Scientist: The target is the anti-sigma factor antagonist from a Phycisphaerae bacterium.

Target sequence: MNLQDYENENGPVKRIEIDGEKATVTLSNDIDMDCSPDVRVALQVLIQRKIPVIHIDLREVPHMDSSGLATLIEALQRIKRYKGKLVLYGLQNRVKSVFEIAKLTDIFEIK

Starting nanobody, numbered sequentially: DVQLVESGGGLVQPGGSLRLSCAASESLTPRDVMAWYRQGPGEQRELVAVITGHGLTVYADSVKGRFTISRDNAKNMVYLLMSNLRPEDTAVYYCNRLGHGPWGQGTQVTVSS

Computed backbone of the complex, before any changes:
């Protein structure tokens, strides 16, 4: 499967930027059951290409539920299989609290 | 139970174009990731194109630049516009939600010189 650089100001996947060994996925909106499938598809394509470093920019995400968390956990597990790196950026306080309650803050690399 | 009915297949010469349609019996929601698959003679079914509820599209390398997937949520339709068709595109084409079964009847596309 193939994915090019992508931009959609109104979608939950706002931007995908691929620069050699690094990809940056900029997310927006609440990442819930309606939006997490978009995120899963974007990440699955990058993972299938075995992109060594994947950054997820969460600065525009005000909320994330269990479907969003499950999507990120699955992605991390698959990325680790090819020794890739997943980095999360810009967690808002409400999302950070969700990660803390779920005991995920030590599992992910968060900046 | 959402039923998906494929149509628009046919016989076409190499280099030709077809538009496949997929009609859903119920409203498609933003959580529905829709896909076209194809199965050639003696081959396994393969994923051809994907479209998410918010418009992210992904294509198999073999069809990139030639095929375009789209959806019209108001009409509960998914489309596959196929251009510059090659004999290797000969297959039964199926529409489904990504990762779901069972499969519908499909629509036959035959590209023949």
């Amino acid at each position: 499967m193939n994915l090019q650089d992508y931009e959609n100001e109104n979608g939950p996947v706002k931007r995908i930027e691929i620069d050699g060994e690094k990809a940056t996925v900029t997310l927006s909106n609440d990442i819930d059951m309606d939006c997490s499938p978009d995120v899963r598809v974007a990440l699955q394509v990058l993972i299938q290409r075995k992109i060594p470093v994947i950054h997820i920019d969460l600065r525009e995400v005000p909320h994330m539920d269990s479907s969003g968390l499950a999507t990120l956990i699955e992605a991390l597990q698959r990325i680790k299989r090819y020794k890739g790196k997943l980095v999360l950026y810009g967690l808002q306080n409400r999302v950070k609290s969700v990660f803390e309650i779920a005991k995920l803050t030590d599992i992910f690399e968060i900046k | 139970d959402v039923q998906l009915v494929e149509s628009g297949g046919g016989l076409v010469q190499p280099g030709g174009s077809l538009r496949l349609s997929c009609a859903a019996s119920e409203s498609l929601t933003p959580r529905d990731v829709m896909a076209w698959y194809r199965q050639g003679p003696g081959e396994q079914r393969e994923l051809v194109a994907v479209i998410t509820g918010h418009g992210l599209t992904v294509y198999a390398d073999s069809v990139k630049g030639r095929f375009t997937i789209s959806r019209d949520n108001a009409k509960n339709m998914v489309y596959l516009l196929m251009s510059n068709l090659r004999p290797e595109d000969t297959a039964v084409y199926y529409c489904n939600r990504l990762g779901h079964g069972p499969w519908g009847q499909g629509t036959q596309v035959t590209v023949s010189s």

Colleague: All structures and binding verdicts here come from computation, not experiment.

Scientist: Are the nanobody replacements Pro30Asp, Arg31Tyr, Thr52Ile and Gly55Arg together beneficial, detrimental or neutral?

Colleague: Strongly detrimental in the prediction, with no reliable pose. In the starting nanobody, Arg31 in CDR1 forms a salt bridge with target Asp34, and Thr52 in CDR2 hydrogen-bonds to target Asp38. Tyrosine lacks the charge and isoleucine the hydroxyl, which may explain the loss.

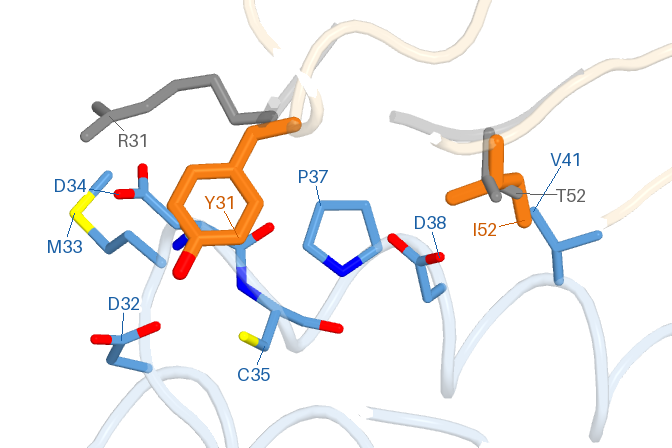
Thr52Ile and Arg31Tyr on the earlier pose near target Asp34, Asp38 and Val41, with old side chains gray, new ones orange and target residues blue. Dashes in these pictures mark polar contacts in a single prediction; the description keeps to bonds found in a majority of the models.

Scientist: Evaluate Arg31Glu, Gly55Leu, Val58Phe and Tyr59Met: better binder, worse or equivalent?

Colleague: A worse predicted binder, with an uncertain placement. Glutamate could repel target Asp34, while phenylalanine may crowd the spot where the binder's Val58 rests against target Met1 and Val45.

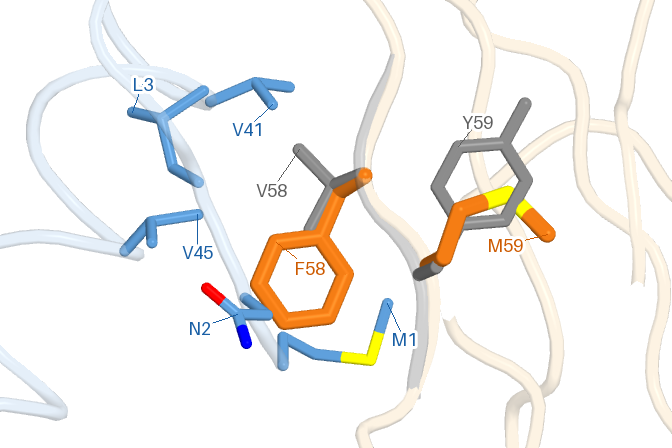
Val58Phe and Tyr59Met on the earlier pose near target Met1, Asn2 and Val45.

Scientist: Does the design with Val50Phe and Thr52Asn outperform the running best?

Colleague: No, it is predicted to fall far short, and no dependable complex emerges. Binder Val50 only grazes target Met1, but Thr52 both bonds to target Asp38 and lies against Val41. Asparagine can hydrogen-bond, yet lacks threonine's methyl group for that nonpolar contact.

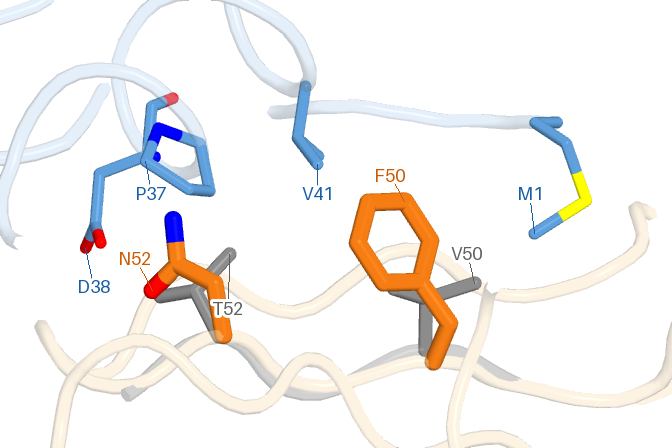
Val50Phe and Thr52Asn on the earlier pose near target Met1, Asp38 and Val41.

Scientist: Which label suits Arg31Lys with Val50Thr: beneficial, detrimental or neutral?

Colleague: Highly detrimental, as computed, with the pose unresolved. Lysine keeps the positive charge but lacks arginine's flat guanidinium group, which may fit target Met33 and Asp34 better. The new polarity at binder position 50 could also be responsible.

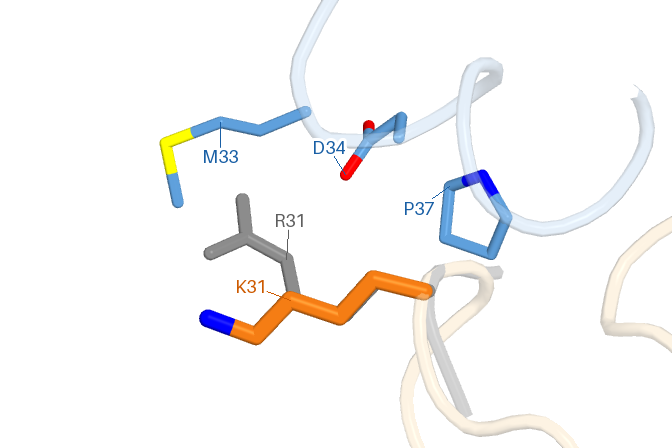
Arg31Lys near target Met33, Asp34 and Pro37.

Scientist: Do Arg31Phe and Thr52Ala give a better, worse or equivalent binder?

Colleague: A much worse one in the model, without a credible pose. Neither new side chain can supply a charge or hydrogen bond, so target Asp34 and Asp38 would each lose a partner.

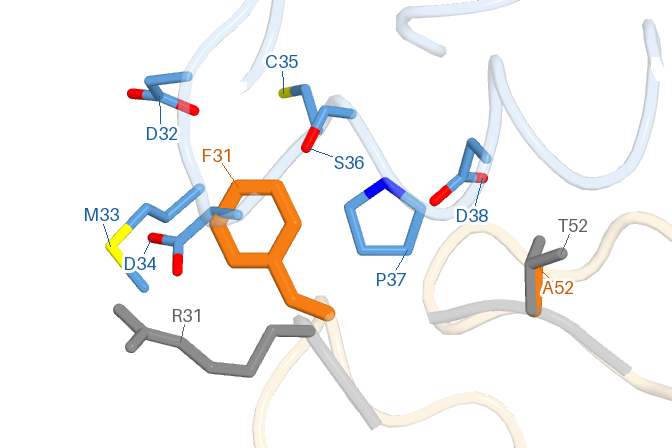
Arg31Phe and Thr52Ala on the earlier pose near target Met33, Asp34 and Asp38.

Scientist: Is it correct that Pro30Val, His54Tyr, Thr57Arg and Gly101Thr outperform the running best?

Colleague: Yes, they are predicted to, and this design becomes the running best. Binder Val30 settles against target Asp34, which proline only brushed. In CDR2, Tyr54 gives up histidine's side-chain hydrogen bond to target Asp38, but keeps the backbone bonds to Asn8 and Asp38 and the packing on Pro12, Cys35 and Asp38. It also reaches target Gly11. Binder Arg57 only skims target Leu3, and Thr101 makes no lasting contact. Broader packing may explain the gain, though no single replacement can be credited.

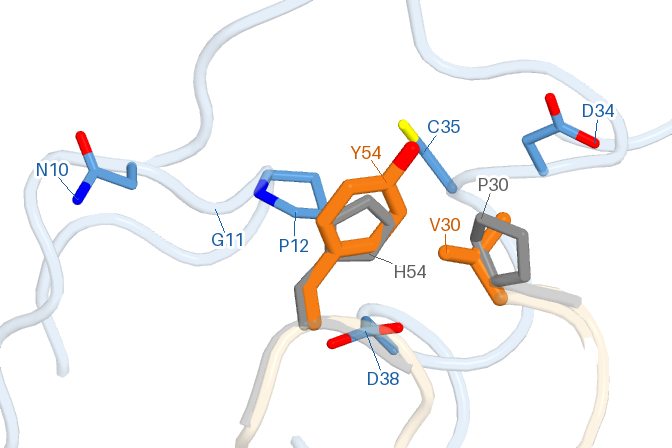
His54Tyr and Pro30Val near target Gly11, Pro12, Asp34 and Asp38.

Scientist: How would you label Leu56Val alone?

Colleague: Strongly detrimental by prediction. Leu56 in CDR2 lies against target Tyr6 and the helix residues Val41 and Ala42. With valine the nanobody docks differently, putting that position beside target Glu74 and Gln77. Valine is shorter and branches nearer the backbone, so leucine's shape seems to matter on this hydrophobic patch.

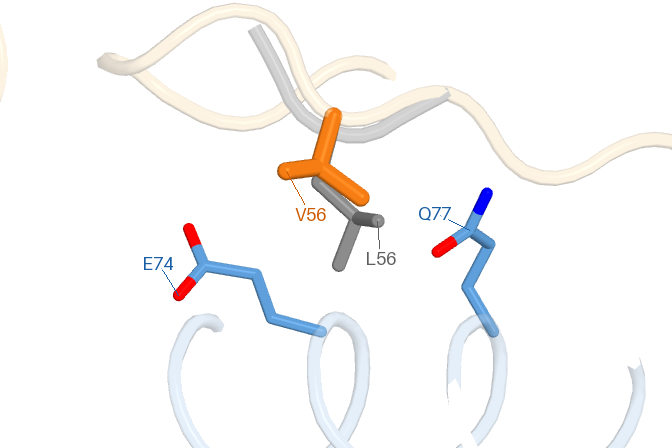
Leu56Val near target Glu74 and Gln77, with the earlier binder overlaid on this design's pose.

Scientist: Evaluate Leu56Gly with Arg57Phe.

Colleague: A far worse predicted binder, with no trustworthy placement. Glycine removes the side chain covering target Val41 and Ala42. That seems the likelier cause, since binder Arg57 has only a glancing contact, but the two are not separated.

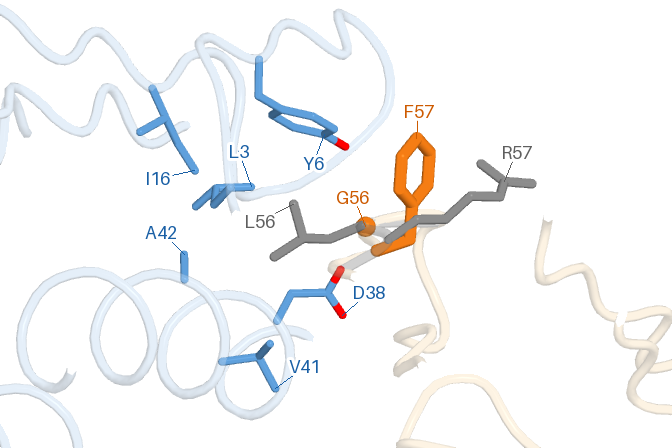
Leu56Gly and Arg57Phe on the earlier pose near target Leu3, Tyr6, Val41 and Ala42.

Scientist: Does the design with Arg31Lys, Thr52His, Tyr54Lys and Leu56Ala beat the running best?

Colleague: No, it is expected to do much worse, and its pose is unsettled. The binder loses the ring on target Pro12, the hydroxyl at Asp38 and most of the side chain over Val41 and Ala42. Two lysines near the target's aspartates apparently cannot compensate.

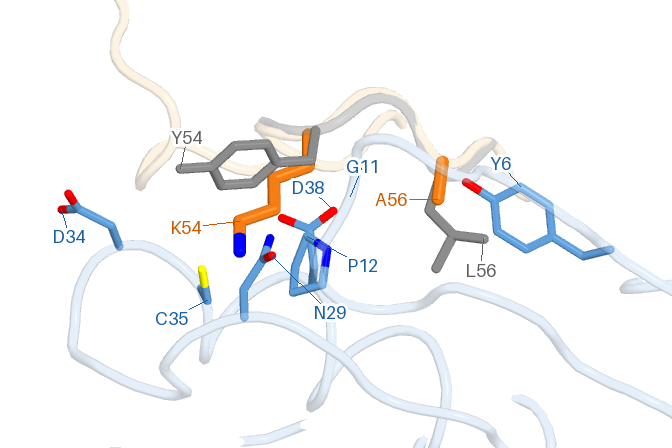
Tyr54Lys and Leu56Ala on the earlier pose near target Tyr6, Pro12 and Asp38.

Scientist: Is Gly53Leu beneficial, detrimental or neutral?

Colleague: Severely detrimental in the calculation, leaving no convincing pose. Binder Gly53 hardly meets target Asp38, so lost contacts don't explain it. It sits between Thr52 and Tyr54, and glycine's flexibility may let CDR2 position both neighbours.

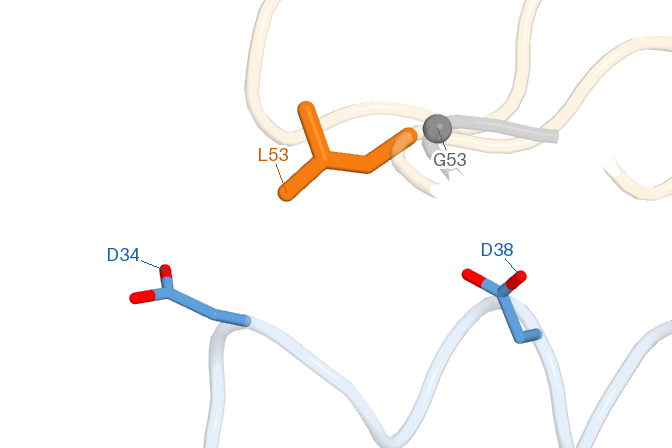
Gly53Leu near target Asp34 and Asp38.

Scientist: Better, worse or equivalent with Arg31Tyr, Tyr54Arg, Gly55Tyr and Leu98Phe?

Colleague: Predicted to be far worse, with no reliable docking. The salt bridge to target Asp34 is no longer possible, and a flexible, charged chain replaces the ring on target Gly11 and Pro12. Binder Gly55 and CDR3's Leu98 have only faint contacts, so their role is unclear.

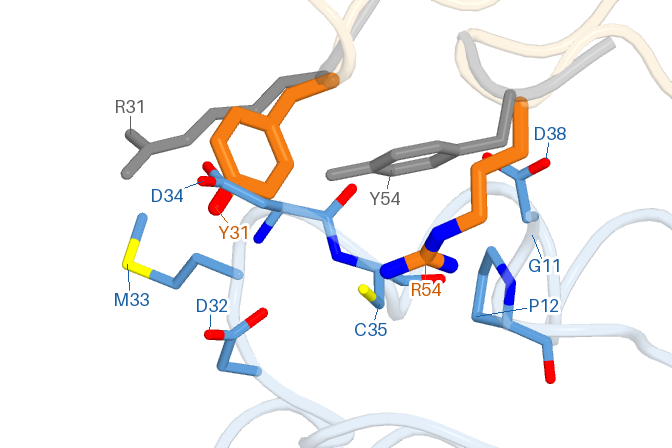
Tyr54Arg and Arg31Tyr on the earlier pose near target Pro12, Asp34 and Asp38.

Scientist: Do Arg31Gln, Val33Tyr, Thr52Ile and Val58Phe outperform the running best?

Colleague: No, the design underperforms in the prediction, and it docks differently. Binder Gln31 still touches target Met33, without the salt bridge. Binder Tyr33 leaves target Pro37 and Val41 for Ser66, Ser67 and Ala70, while Ile52 and Phe58 gather around target Ile73. The larger, greasier side chains seem to suit another surface, without making up for the original contacts.

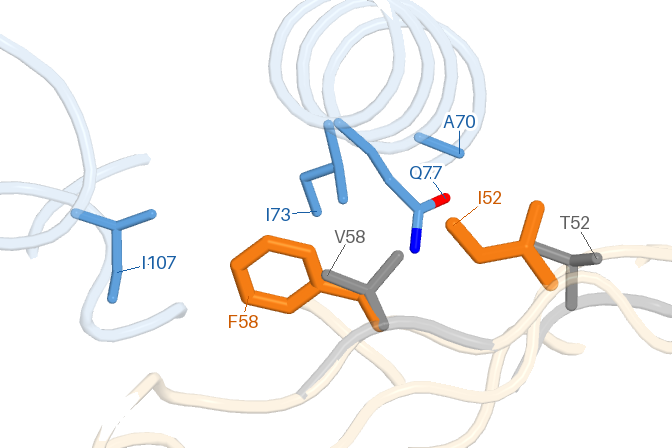
Val58Phe and Thr52Ile near target Ala70, Ile73 and Ile107, with the earlier binder overlaid on this design's pose.

Scientist: Choose a label for Arg31Tyr, Gly55Thr, Arg57Lys and Val58Leu.

Colleague: Very detrimental, as modelled, and the placement is uncertain. Target Asp34 again loses its charged partner. Leucine at binder position 58 stays hydrophobic but may fit differently against target Met1 and Val45; its own effect is unknown.

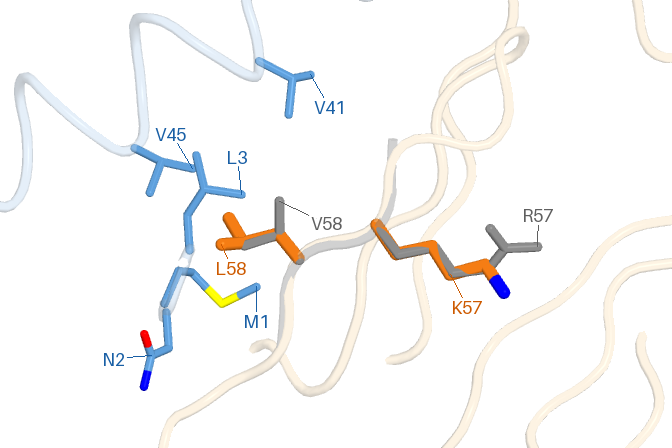
Val58Leu and Arg57Lys on the earlier pose near target Met1, Leu3 and Val45.

Scientist: Evaluate Thr52Pro, Tyr54Phe, Leu56Ser and Tyr59Arg.

Colleague: A much worse binder by computation, in a different pose. Binder Pro52 cannot donate threonine's hydrogen bond and has no stable contact. Phe54 moves to target Met33, Ser56 bonds to target Glu74, and Arg59 trades target Asn2 for Gln77. Losing both the hydroxyl at 52 and the hydrophobic side chain at 56 plausibly releases CDR2 from its site.

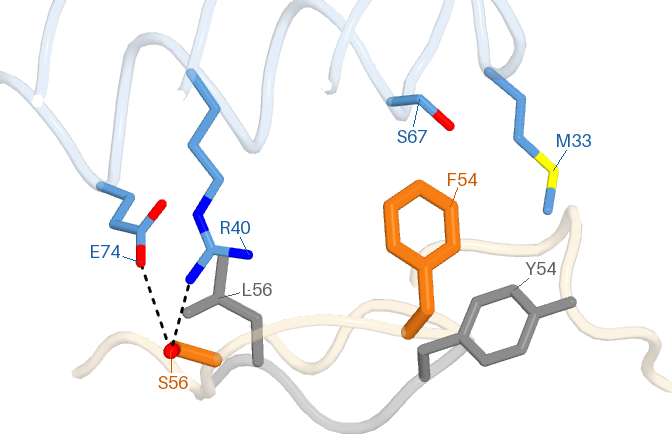
Tyr54Phe and Leu56Ser near target Met33 and Glu74, with the earlier binder overlaid on this design's pose.

Scientist: Is the design with Gly53Tyr, Leu56Val, Tyr59Leu and Leu98Phe ahead of the running best?

Colleague: No, it is predicted to be far behind, although it stays at the same site. Binder Val56 touches target Val13, Asp38, Val41 and Ala42, and Leu59 keeps the backbone bond to target Asn2. Tyr53 and Phe98 only graze the target. Elsewhere, binder Val33 loses its packing on target Pro37, and Asp61 its packing on Asn2. These modest shifts hardly explain the drop, but replacing Gly53 or Leu56 is also costly alone.

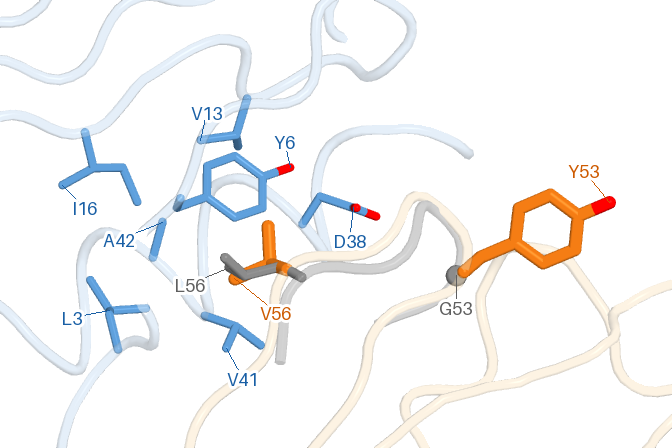
Leu56Val and Gly53Tyr near target Val13, Asp38, Val41 and Ala42.

Scientist: Are the binder replacements Asp32Asn and His100Gly beneficial, detrimental or neutral?

Colleague: Beneficial in the prediction, so both join the running best. Neither position, in CDR1 and CDR3 respectively, holds a steady target contact before or after, so contacts give no explanation. Removing a negative charge may help when facing target Asp34 and Asp38, or the loops may simply settle better.

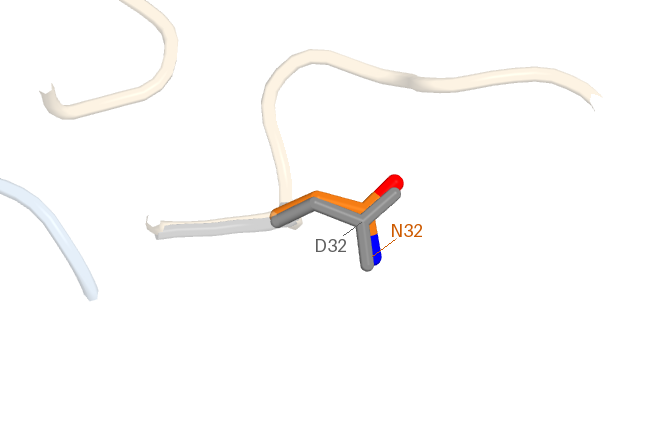
Asp32Asn, with no target residue close enough to be drawn.

Scientist: Does Tyr59Ile make a better, worse or equivalent binder?

Colleague: A better predicted binder, and the new running best. Binder Ile59 keeps the backbone-to-backbone hydrogen bond with target Asn2 and adds packing on Asn2 and Gln4. Binder Arg57 gains packing and a backbone bond with Gln4, while Leu56 exchanges target Tyr6 for Leu3. Isoleucine favors extended backbones, which may help the target's N-terminus lie alongside CDR2 like a neighbouring strand.

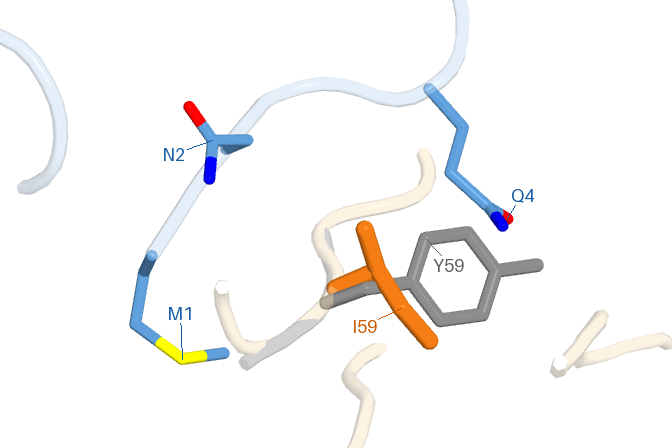
Tyr59Ile near target Met1, Asn2 and Gln4.

Scientist: Which design is best overall?

Colleague: That one, which combines Pro30Val, Asp32Asn, His54Tyr, Thr57Arg, Tyr59Ile, His100Gly and Gly101Thr. It is predicted to bind far better than the start, with a confidently modelled interface.

Its sequence is: DVQLVESGGGLVQPGGSLRLSCAASESLTVRNVMAWYRQGPGEQRELVAVITGYGLRVIADSVKGRFTISRDNAKNMVYLLMSNLRPEDTAVYYCNRLGGTPWGQGTQVTVSS

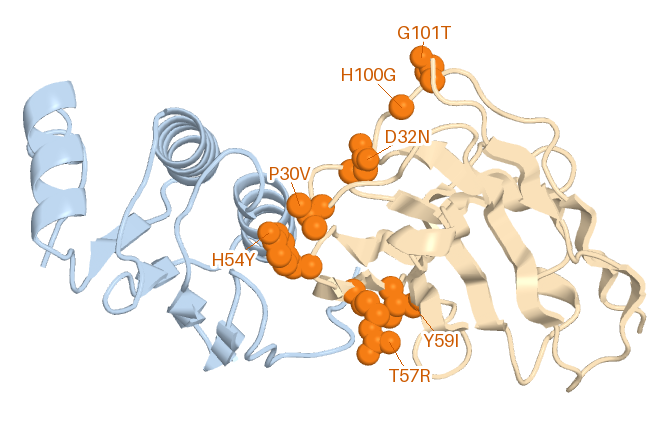
The whole final complex, with the target pale blue, the binder pale orange and side chains that differ from the start as orange spheres.

Scientist: What does this target want from a binder?

Colleague: The predictions favor an interface led by CDR2, with precise partners for the target's aspartates: binder Arg31 for Asp34, and a small hydroxyl-bearing Thr52 for Asp38. They favor an aromatic Tyr54 over target Gly11 and Pro12, and aliphatic side chains along the target's helix: Val33 at Pro37 and Val41, Leu56 at Val41 and Ala42, and Val58 at Val45.

Along the target's N-terminus, they favor backbone pairing through Ile59 and Arg57, the latter also forming a salt bridge with target Asp5 in the final model. Framework residues Leu47, Asp61, Lys64 and Phe67 add support there.

Avoid replacing binder Gly53 or shortening Leu56, where even single replacements are predicted to cost heavily. Every design that alters Arg31, Thr52, Gly55 or Val58 also fares worse, though always alongside other replacements, so the case for keeping each is less direct.